The target was a DUF4760 domain-containing protein from Algibacter.

Target sequence: MGTYWLITAIILGAIFTYLNNQKKFVDSFYKNLTDEQLYKETIIILNKILALHDKNSDFIYSGLEDYDDLKQTISVYKESLIKYNFETILKLRSDFAPTGLFQELSIQNEWTEAYTELVDKFNIIYNTIEERLKNYS

Starting nanobody (VHH) sequence: QVQLVETGGGLVQPGGSLKLSCAASGSSVSDYATGWYRQAPGKQRELVATMLSSGTAISEDSVKGRFTISRDNAKNTVYLQMNSLKPEDTAVYYCNALITTPRLTFYWGQGTQVTVSS

Folding the sequences together gives this model.
């Protein structure tokens, strides 16, 4: 009994160290991207979100009426991101926040696992862009 | 607030052409995205084309090559040129405006009927 719990604790400790090192590597990778690459990565996230939906998807609590509203909205977001518009980055932070557009869509359309990956990536991108803007002033 | 009025609908033969207009007031059409949706009887409305604030035009796959959205900033008007019309294009056509910041807001016109007789 004691040996079993000691081995379990060692395995859990090794898993935690591995996951923490992977997070540090991912964070460093994004911090080395150019502004152009960070905004392009954000566009890739939006394309993945759009691809998770179709005409039969549920939009009832999203503030959008249907899939075509989502398509038009994503098109507008992408245009502004091509121009490095930080106001759209701020809007996207709200969309990824609790009860935001993308969290509601993920719950309603059963892609909450993918949502977790996308929001984590977006948060790193957001923090990197925000820090750079502070340093430019 | 944005107000939108569509004109130019009517009856047209298959293979014909029609040009819809969407006159905007209360704002400049170059400050936001505009677009055209359509709704056939008993169907969900669908996006047809988008004019981005930059002037970039996007036609949806269902009408690509046949329908072209354009904008005249001096007249504060957005257009939909519809060519090679088919009976399945019969619908009420709605102009919209989309403002995404600070809050996502859609504005709609009253619609204009397009009928393509077989």

Every structure and every effect on binding described here was predicted by computation, and none was measured.

## Step 1: Ala33 and Thr100

The binder first received Ala33→Val/Thr100→Leu. Ala33, in CDR1, had only grazed target Val76, while Thr100, in CDR3, had rested against target Val76 and Tyr77. The variant ranked far lower than the starting design, which remained the parent, the design on which the next mutations were made. No reliable binding mode emerged. Both replacements were larger, so crowding around target Val76 was a plausible cause.

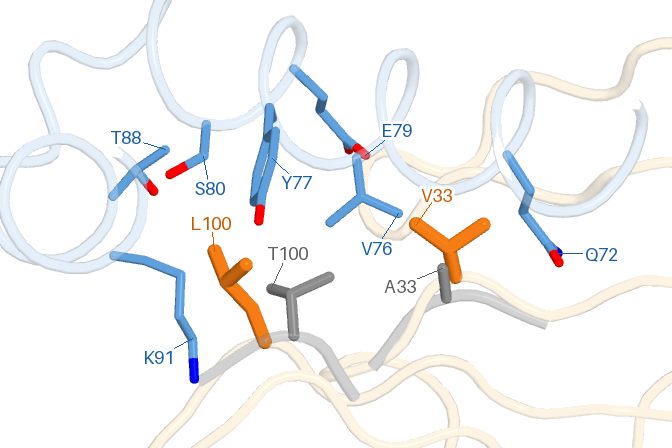
Ala33→Val/Thr100→Leu near target Val76 and Tyr77, with old side chains in gray, new ones in orange and target residues in blue. In every panel, a dashed line is a polar contact in that particular model; the text goes by what most predictions agree on, which may be fewer bonds.

## Step 2: Leu98 and Phe106

Leu98→Phe/Phe106→Trp enlarged two CDR3 residues. Leu98 had lain across target Gln72, Thr73 and Val76, and Phe106 against target Leu64 and Asp69. The pair was computed to be strongly unfavorable and was discarded. The binder could not be placed with confidence, perhaps because the larger rings did not fit despite remaining hydrophobic.

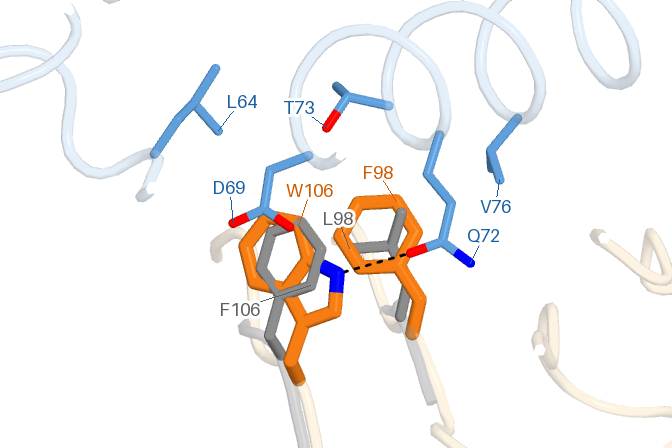
Leu98→Phe/Phe106→Trp with target Leu64, Asp69, Gln72, Thr73 and Val76.

## Step 3: Gly35 and Ser54

Next came Gly35→Val/Ser54→Pro. Gly35 of CDR1 had brushed target Gln72, and Ser54 of CDR2 had hydrogen-bonded to target Glu79 through both backbone and side chain. This design ranked far lower than the parent, and its position was uncertain. Proline has neither an amide hydrogen nor a hydroxyl to offer a carboxylate, which could explain the loss, although Val35 may have contributed.

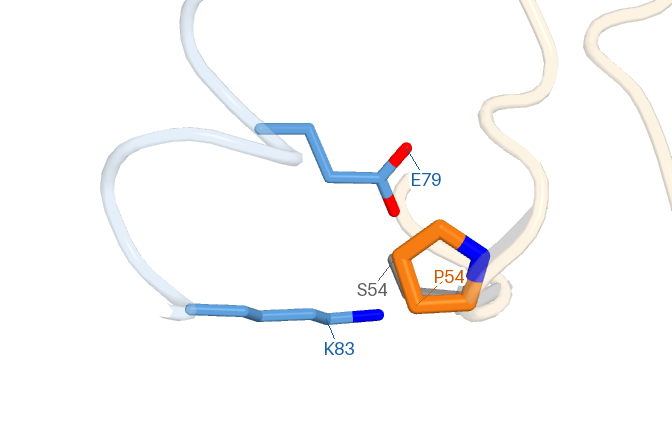
Ser54→Pro beside target Glu79 and Lys83.

## Step 4: Leu104 and Phe106

In CDR3, Leu104→Ile/Phe106→Asp replaced a leucine touching target Thr73 and the ring lying against target Leu64 and Asp69. The computed effect was very unfavorable, and the parent stood. The new contacts could not be established, but Asp106 would have brought a negative charge toward target Asp69, making repulsion a likely factor.

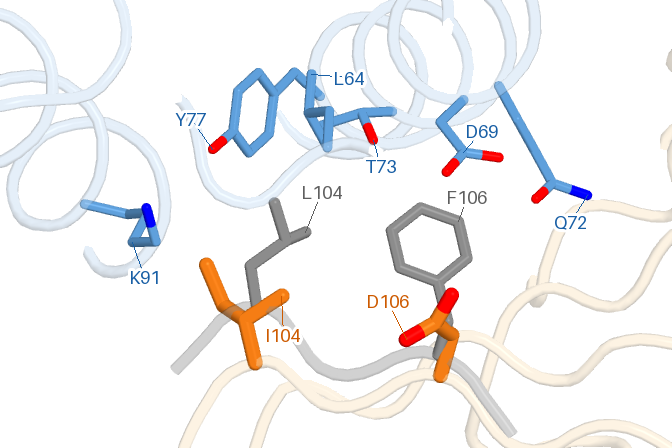
Leu104→Ile/Phe106→Asp with target Leu64, Asp69 and Thr73.

## Step 5: Thr101 and Arg103

Thr101→Gly/Arg103→Asp altered the middle of CDR3. Thr101 had leaned on target Glu87 and Lys91, whereas Arg103 had no persistent partner. The variant ranked much lower and was dropped. It gave no convincing complex. Glycine may have removed packing and loosened the loop, and the charge reversal may have suited the largely acidic binding site poorly.

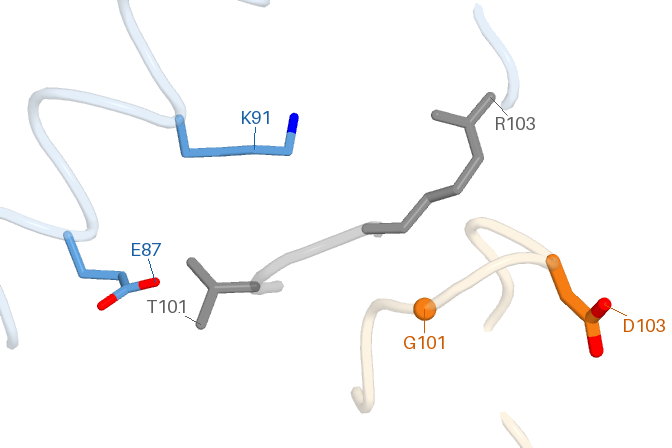
Thr101→Gly/Arg103→Asp near target Glu87 and Lys91.

## Step 6: Leu98 and Leu104

Leu98→Tyr/Leu104→Phe made two CDR3 leucines aromatic. Both had touched target Thr73, and Leu98 had also reached target Gln72 and Val76. The combination was computed to be highly unfavorable, leaving the parent in place. No dependable pose was found. As in step 2, a ring at position 98 may have been too bulky for the target's helical surface, though it was not tested alone.

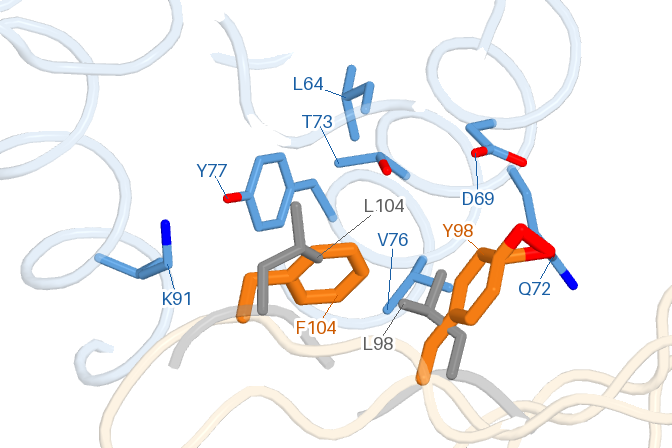
Leu98→Tyr/Leu104→Phe around target Gln72, Thr73 and Val76.

## Step 7: Gly35 and Ser53

The mutations were Gly35→Glu/Ser53→Thr. Gly35 had sat just within reach of target Gln72, and Ser53 of CDR2 had made backbone and side-chain hydrogen bonds to target Glu79. Ranking far lower, the design was set aside, its binding mode unresolved. Threonine kept a hydroxyl, so a charged side chain in place of glycine seemed the more disruptive change, but the two effects could not be separated.

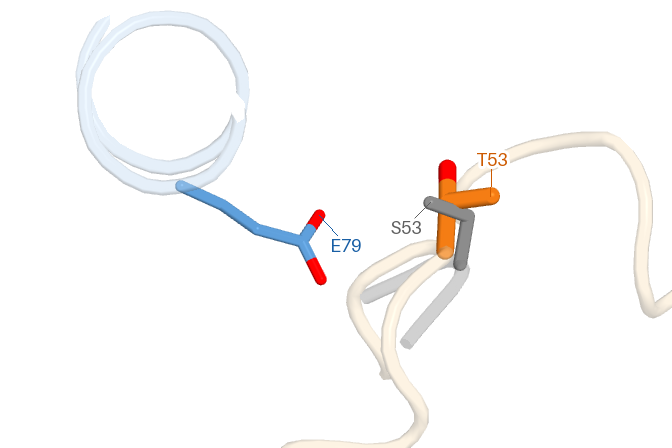
Ser53→Thr next to target Glu79.

## Step 8: Thr50 and Ile58

Thr50→Arg/Ile58→Thr changed CDR2 residues in marginal contact with target Gln72 and Ser75, respectively. The result ranked much lower and was not kept. There was no trustworthy model of its interface. A long arginine might have lacked room, or threonine might have supported the CDR2 surface less well than isoleucine.

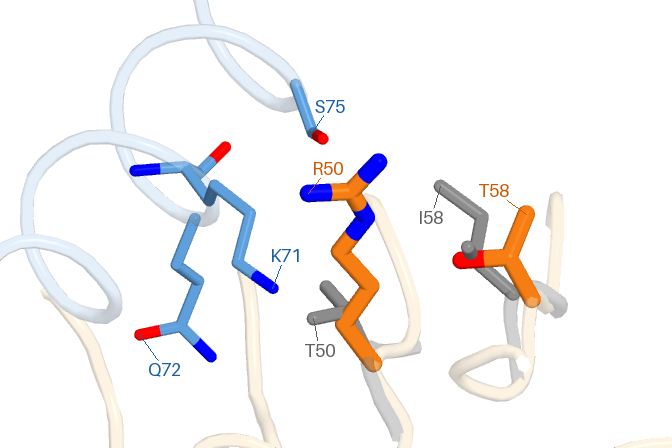
Thr50→Arg/Ile58→Thr with target Lys71, Gln72 and Ser75.

## Step 9: Ser54 and Leu104

Ser54→Asn/Leu104→Ile exchanged a CDR2 serine hydrogen-bonded to target Glu79 and the CDR3 leucine resting on target Thr73. The variant ranked higher and became the parent.

Asn54 kept the backbone hydrogen bond and the packing against target Glu79, but lost the side-chain bond. Ile104 still touched target Thr73 and now also reached target Leu64 and Lys91. This broader packing was the likelier source of the gain: isoleucine has the same size as leucine but branches closer to the backbone, so it can fit a surface differently. Its presence here also pointed to Asp106 as the main liability in step 4.

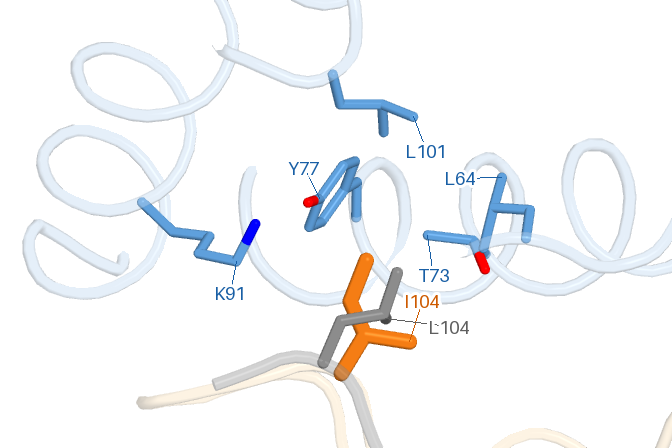
Leu104→Ile among target Leu64, Thr73 and Lys91.

## Step 10: Leu98 and Arg103

Leu98→Ile/Arg103→Lys followed in CDR3. In the parent, Leu98 had covered target Gln72, Thr73 and Val76, and Arg103 had skimmed target Lys91. The pair was computed to be favorable, and both mutations were carried forward.

Ile98 lay against target Gln72 and Thr73, though not Val76 in this model, and Lys103 remained as peripheral as the arginine. The contacts did not explain the improvement, and neither mutation could be credited alone.

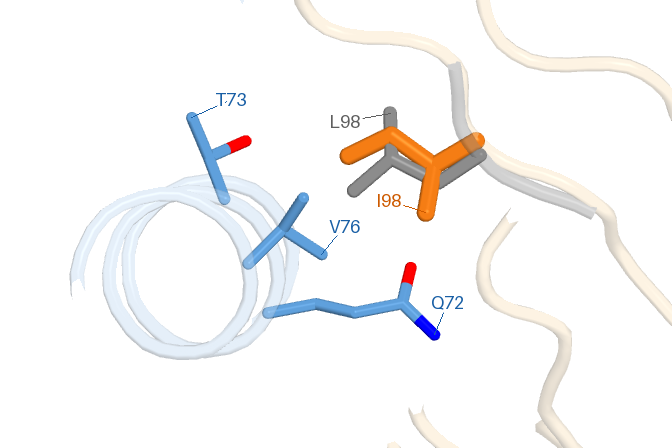
Leu98→Ile facing target Gln72, Thr73 and Val76.

## Step 11: Ile98 and Lys103

Ile98→Ser/Lys103→Gln revisited the same positions, where the isoleucine had met target Gln72 and Thr73 and the lysine had scarcely reached target Lys91. The design ranked far below the parent and was discarded. Its placement was unreliable. Serine was probably too small and polar to replace the isoleucine's packing, although the loss of charge at position 103 could also have mattered.

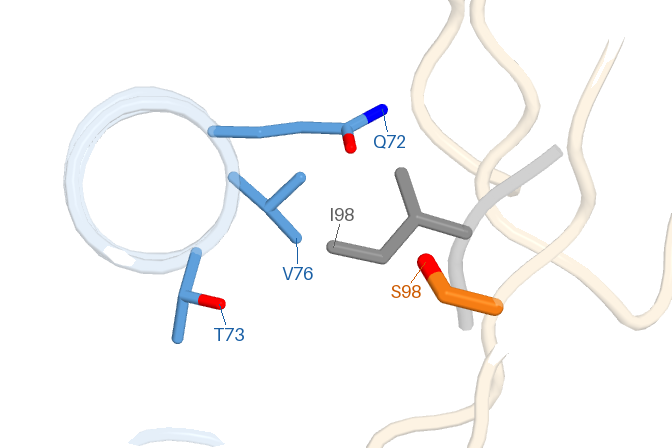
Ile98→Ser opposite target Gln72, Thr73 and Val76.

## Step 12: Leu52 and Pro102

In Leu52→Tyr/Pro102→Gln, the CDR2 leucine had nestled against target Ser75, Val76 and Glu79, and the CDR3 proline had lightly touched target Lys91. The change was computed to be strongly unfavorable, so the parent was retained. With no secure pose, the reasons were conjectural: tyrosine may have overfilled the leucine's site, and removing proline may have relaxed a useful loop shape.

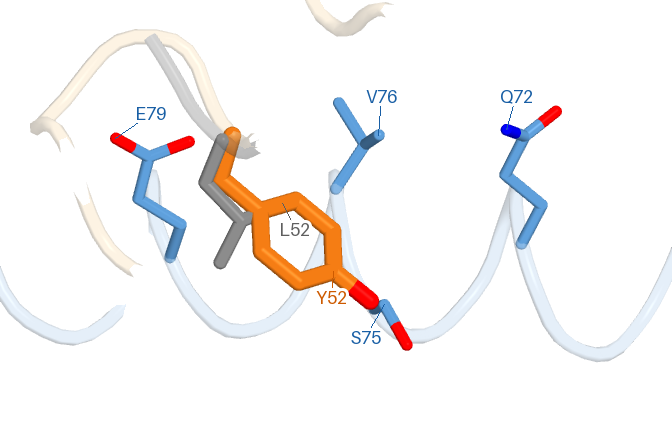
Leu52→Tyr with target Ser75, Val76 and Glu79.

## Step 13: Gly35 and Ile58

Gly35→Tyr/Ile58→Asn replaced residues that had made only glancing contact with target Gln72 and Ser75, respectively. This variant ranked far lower and was dropped, with no well-defined complex. Valine, glutamate and tyrosine at position 35 had now all accompanied large losses. Their differing chemistry suggested a simple lack of space, though each had come with a second mutation.

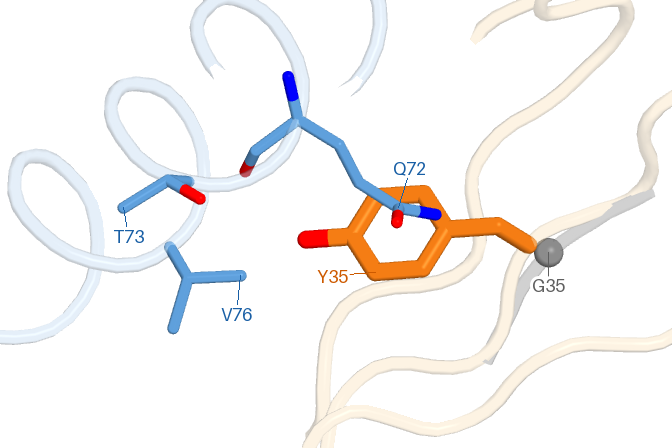
Gly35→Tyr near target Gln72, Thr73 and Val76.

## Step 14: Asn54 and Pro102

Asn54→Trp/Pro102→Tyr put aromatic residues into CDR2 and CDR3. Asn54 had held target Glu79 by packing and a backbone hydrogen bond, and Pro102 had grazed target Lys91. A much lower ranking left the parent unchanged. The binder's orientation was uncertain. Tryptophan may have disturbed the loop around target Glu79, or, as in step 12, CDR3 may have needed its proline.

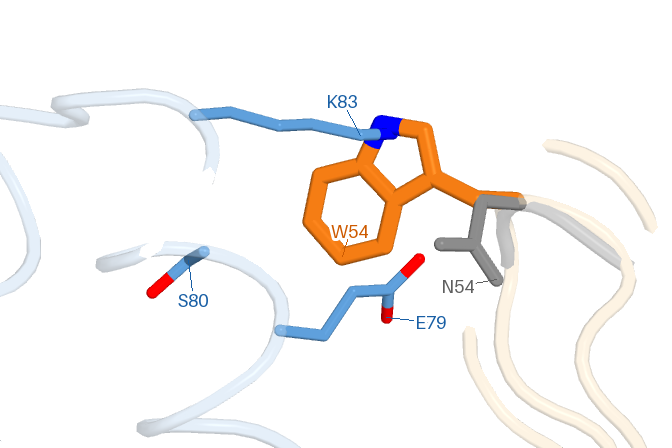
Asn54→Trp beside target Glu79, Ser80 and Lys83.

## Step 15: Thr50 and Ile58

Thr50→Ser/Ile58→Val shortened by one carbon each the CDR2 side chains that had brushed target Gln72 and Ser75. The pair was computed to be very unfavorable and was not adopted. No credible pose resulted, and the faint original contacts did not account for so large an effect. One or both residues may have helped to shape the binder itself.

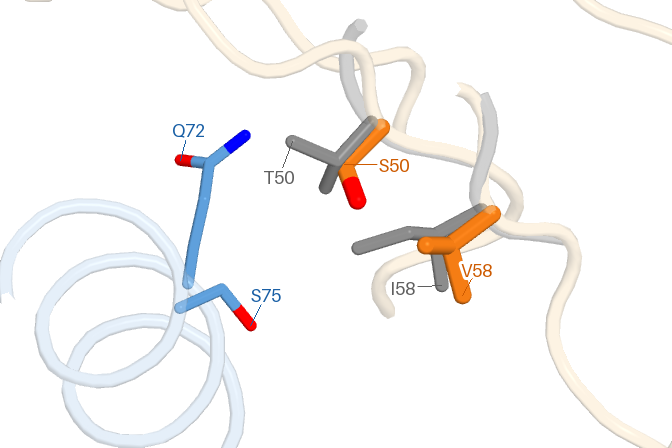
Thr50→Ser/Ile58→Val with target Gln72 and Ser75.

## Step 16: Thr50 and Leu52

Also in CDR2, Thr50→Ala/Leu52→Tyr changed the threonine at the edge of target Gln72 and the leucine seated on target Ser75, Val76 and Glu79. The variant ranked far lower, and the parent stood. Its contacts could not be assigned. Tyr52 was shared with step 12, which suggested a poor fit for the ring, but every replacement of Thr50 had likewise accompanied a loss.

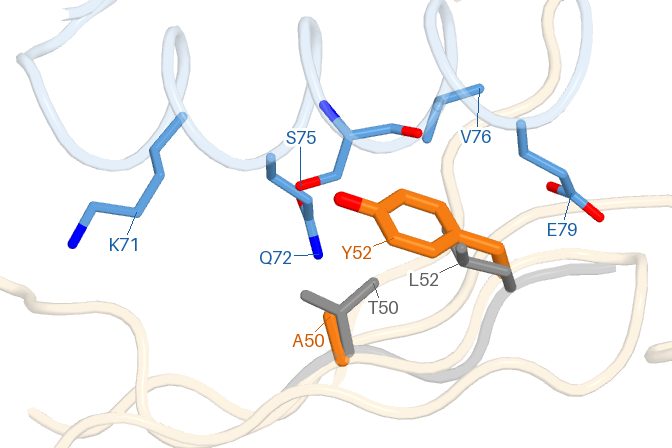
Thr50→Ala/Leu52→Tyr along target Gln72, Ser75, Val76 and Glu79.

## Step 17: Asn54 and Lys103

Asn54→Ser/Lys103→Pro restored the original CDR2 serine and added a proline to CDR3. Asn54 had engaged target Glu79, while Lys103 had only skimmed target Lys91. Computed to be highly unfavorable, the combination was discarded. It yielded no reliable binding mode. Because serine had bonded to target Glu79 in the starting design, suspicion fell on Pro103, which directly after Pro102 may have locked the loop into an unsuitable shape.

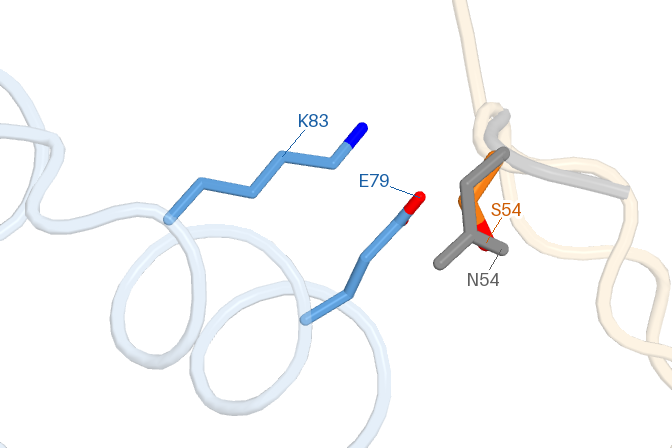
Asn54→Ser near target Glu79 and Lys83.

## Step 18: Asn54 and Phe106

Asn54→Ser/Phe106→Arg paired the same reversion with a different CDR3 mutation. In the parent, Asn54 had lain against target Glu79 and bonded to it through the backbone, and Phe106 had rested on target Asp69. The variant ranked higher and was kept.

Ser54 regained its side-chain hydrogen bond to target Glu79. Arg106 preserved the packing against target Asp69, formed a salt bridge with it, and hydrogen-bonded to its backbone and to target Gln72 and Thr73. A cationic donor probably suited this acidic, polar patch better than a phenyl ring, consistent with the loss seen with Asp106, although Ser54 may have shared in the gain. The result also strengthened the case against Pro103 in step 17.

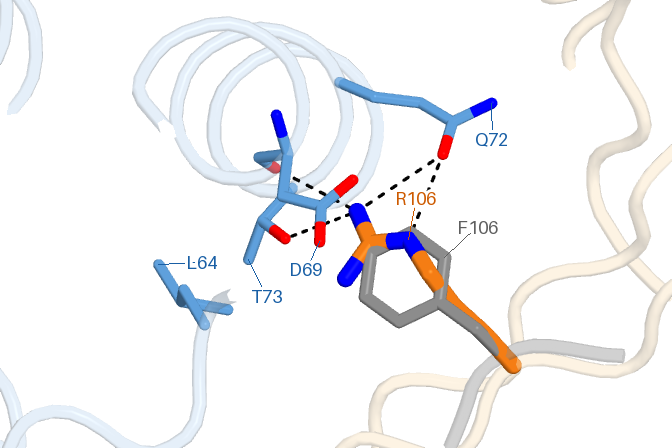
Phe106→Arg with target Leu64, Asp69, Gln72 and Thr73.

## The final design and the target's preferences

The step 18 variant was the best overall and ranked far higher than the start. It carried Leu98→Ile/Arg103→Lys/Leu104→Ile/Phe106→Arg, all in CDR3, and its interface was predicted with confidence.

Final sequence: QVQLVETGGGLVQPGGSLKLSCAASGSSVSDYATGWYRQAPGKQRELVATMLSSGTAISEDSVKGRFTISRDNAKNTVYLQMNSLKPEDTAVYYCNAIITTPKITRYWGQGTQVTVSS

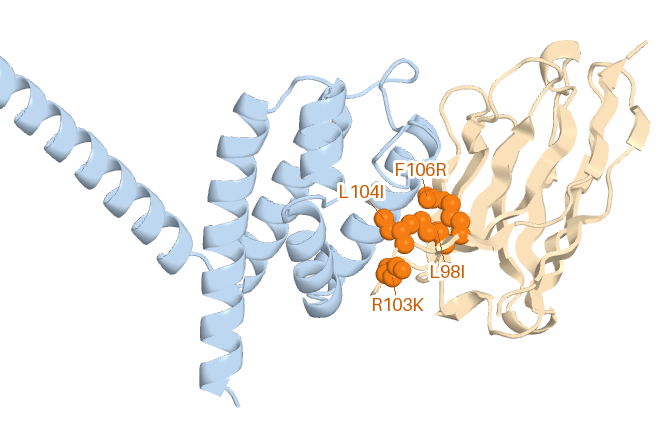
The final complex, with the target in pale blue, the binder in pale orange and side chains that differ from the start as orange spheres.

The predictions favored a binder that met the target's acidic residues with positive charges and hydrogen-bond donors. Binder Arg45 formed salt bridges with target Asp66 and Asp69, binder Arg106 joined it at Asp69, and binder Ser53 and Ser54 held target Glu79, with asparagine also accommodated at position 54. Among the other unmutated binder residues, Tyr37 and Asn96 hydrogen-bonded to target Gln72, the Leu47 backbone bonded to target Asp68, and Glu60 paired with target Lys71.

Between these polar anchors, the models preferred medium-sized side chains. Binder Leu52, Ile98 and Thr100 converged on target Val76 in the final complex, binder Ile104 spanned target Leu64, Thr73 and Lys91, and binder Thr101 lay against target Glu87 and Lys91.

Since mutations came in pairs, the features to avoid remained inferences. In the binder, the predictions disfavored aromatic rings at 52 and 98, serine at 98, a negative charge at 106, proline at 54 or 103, and the replacements tried for Gly35, Thr50, Ile58 and Pro102. Those last residues hardly touched the target, so sparse contact was no assurance that a position was free to change.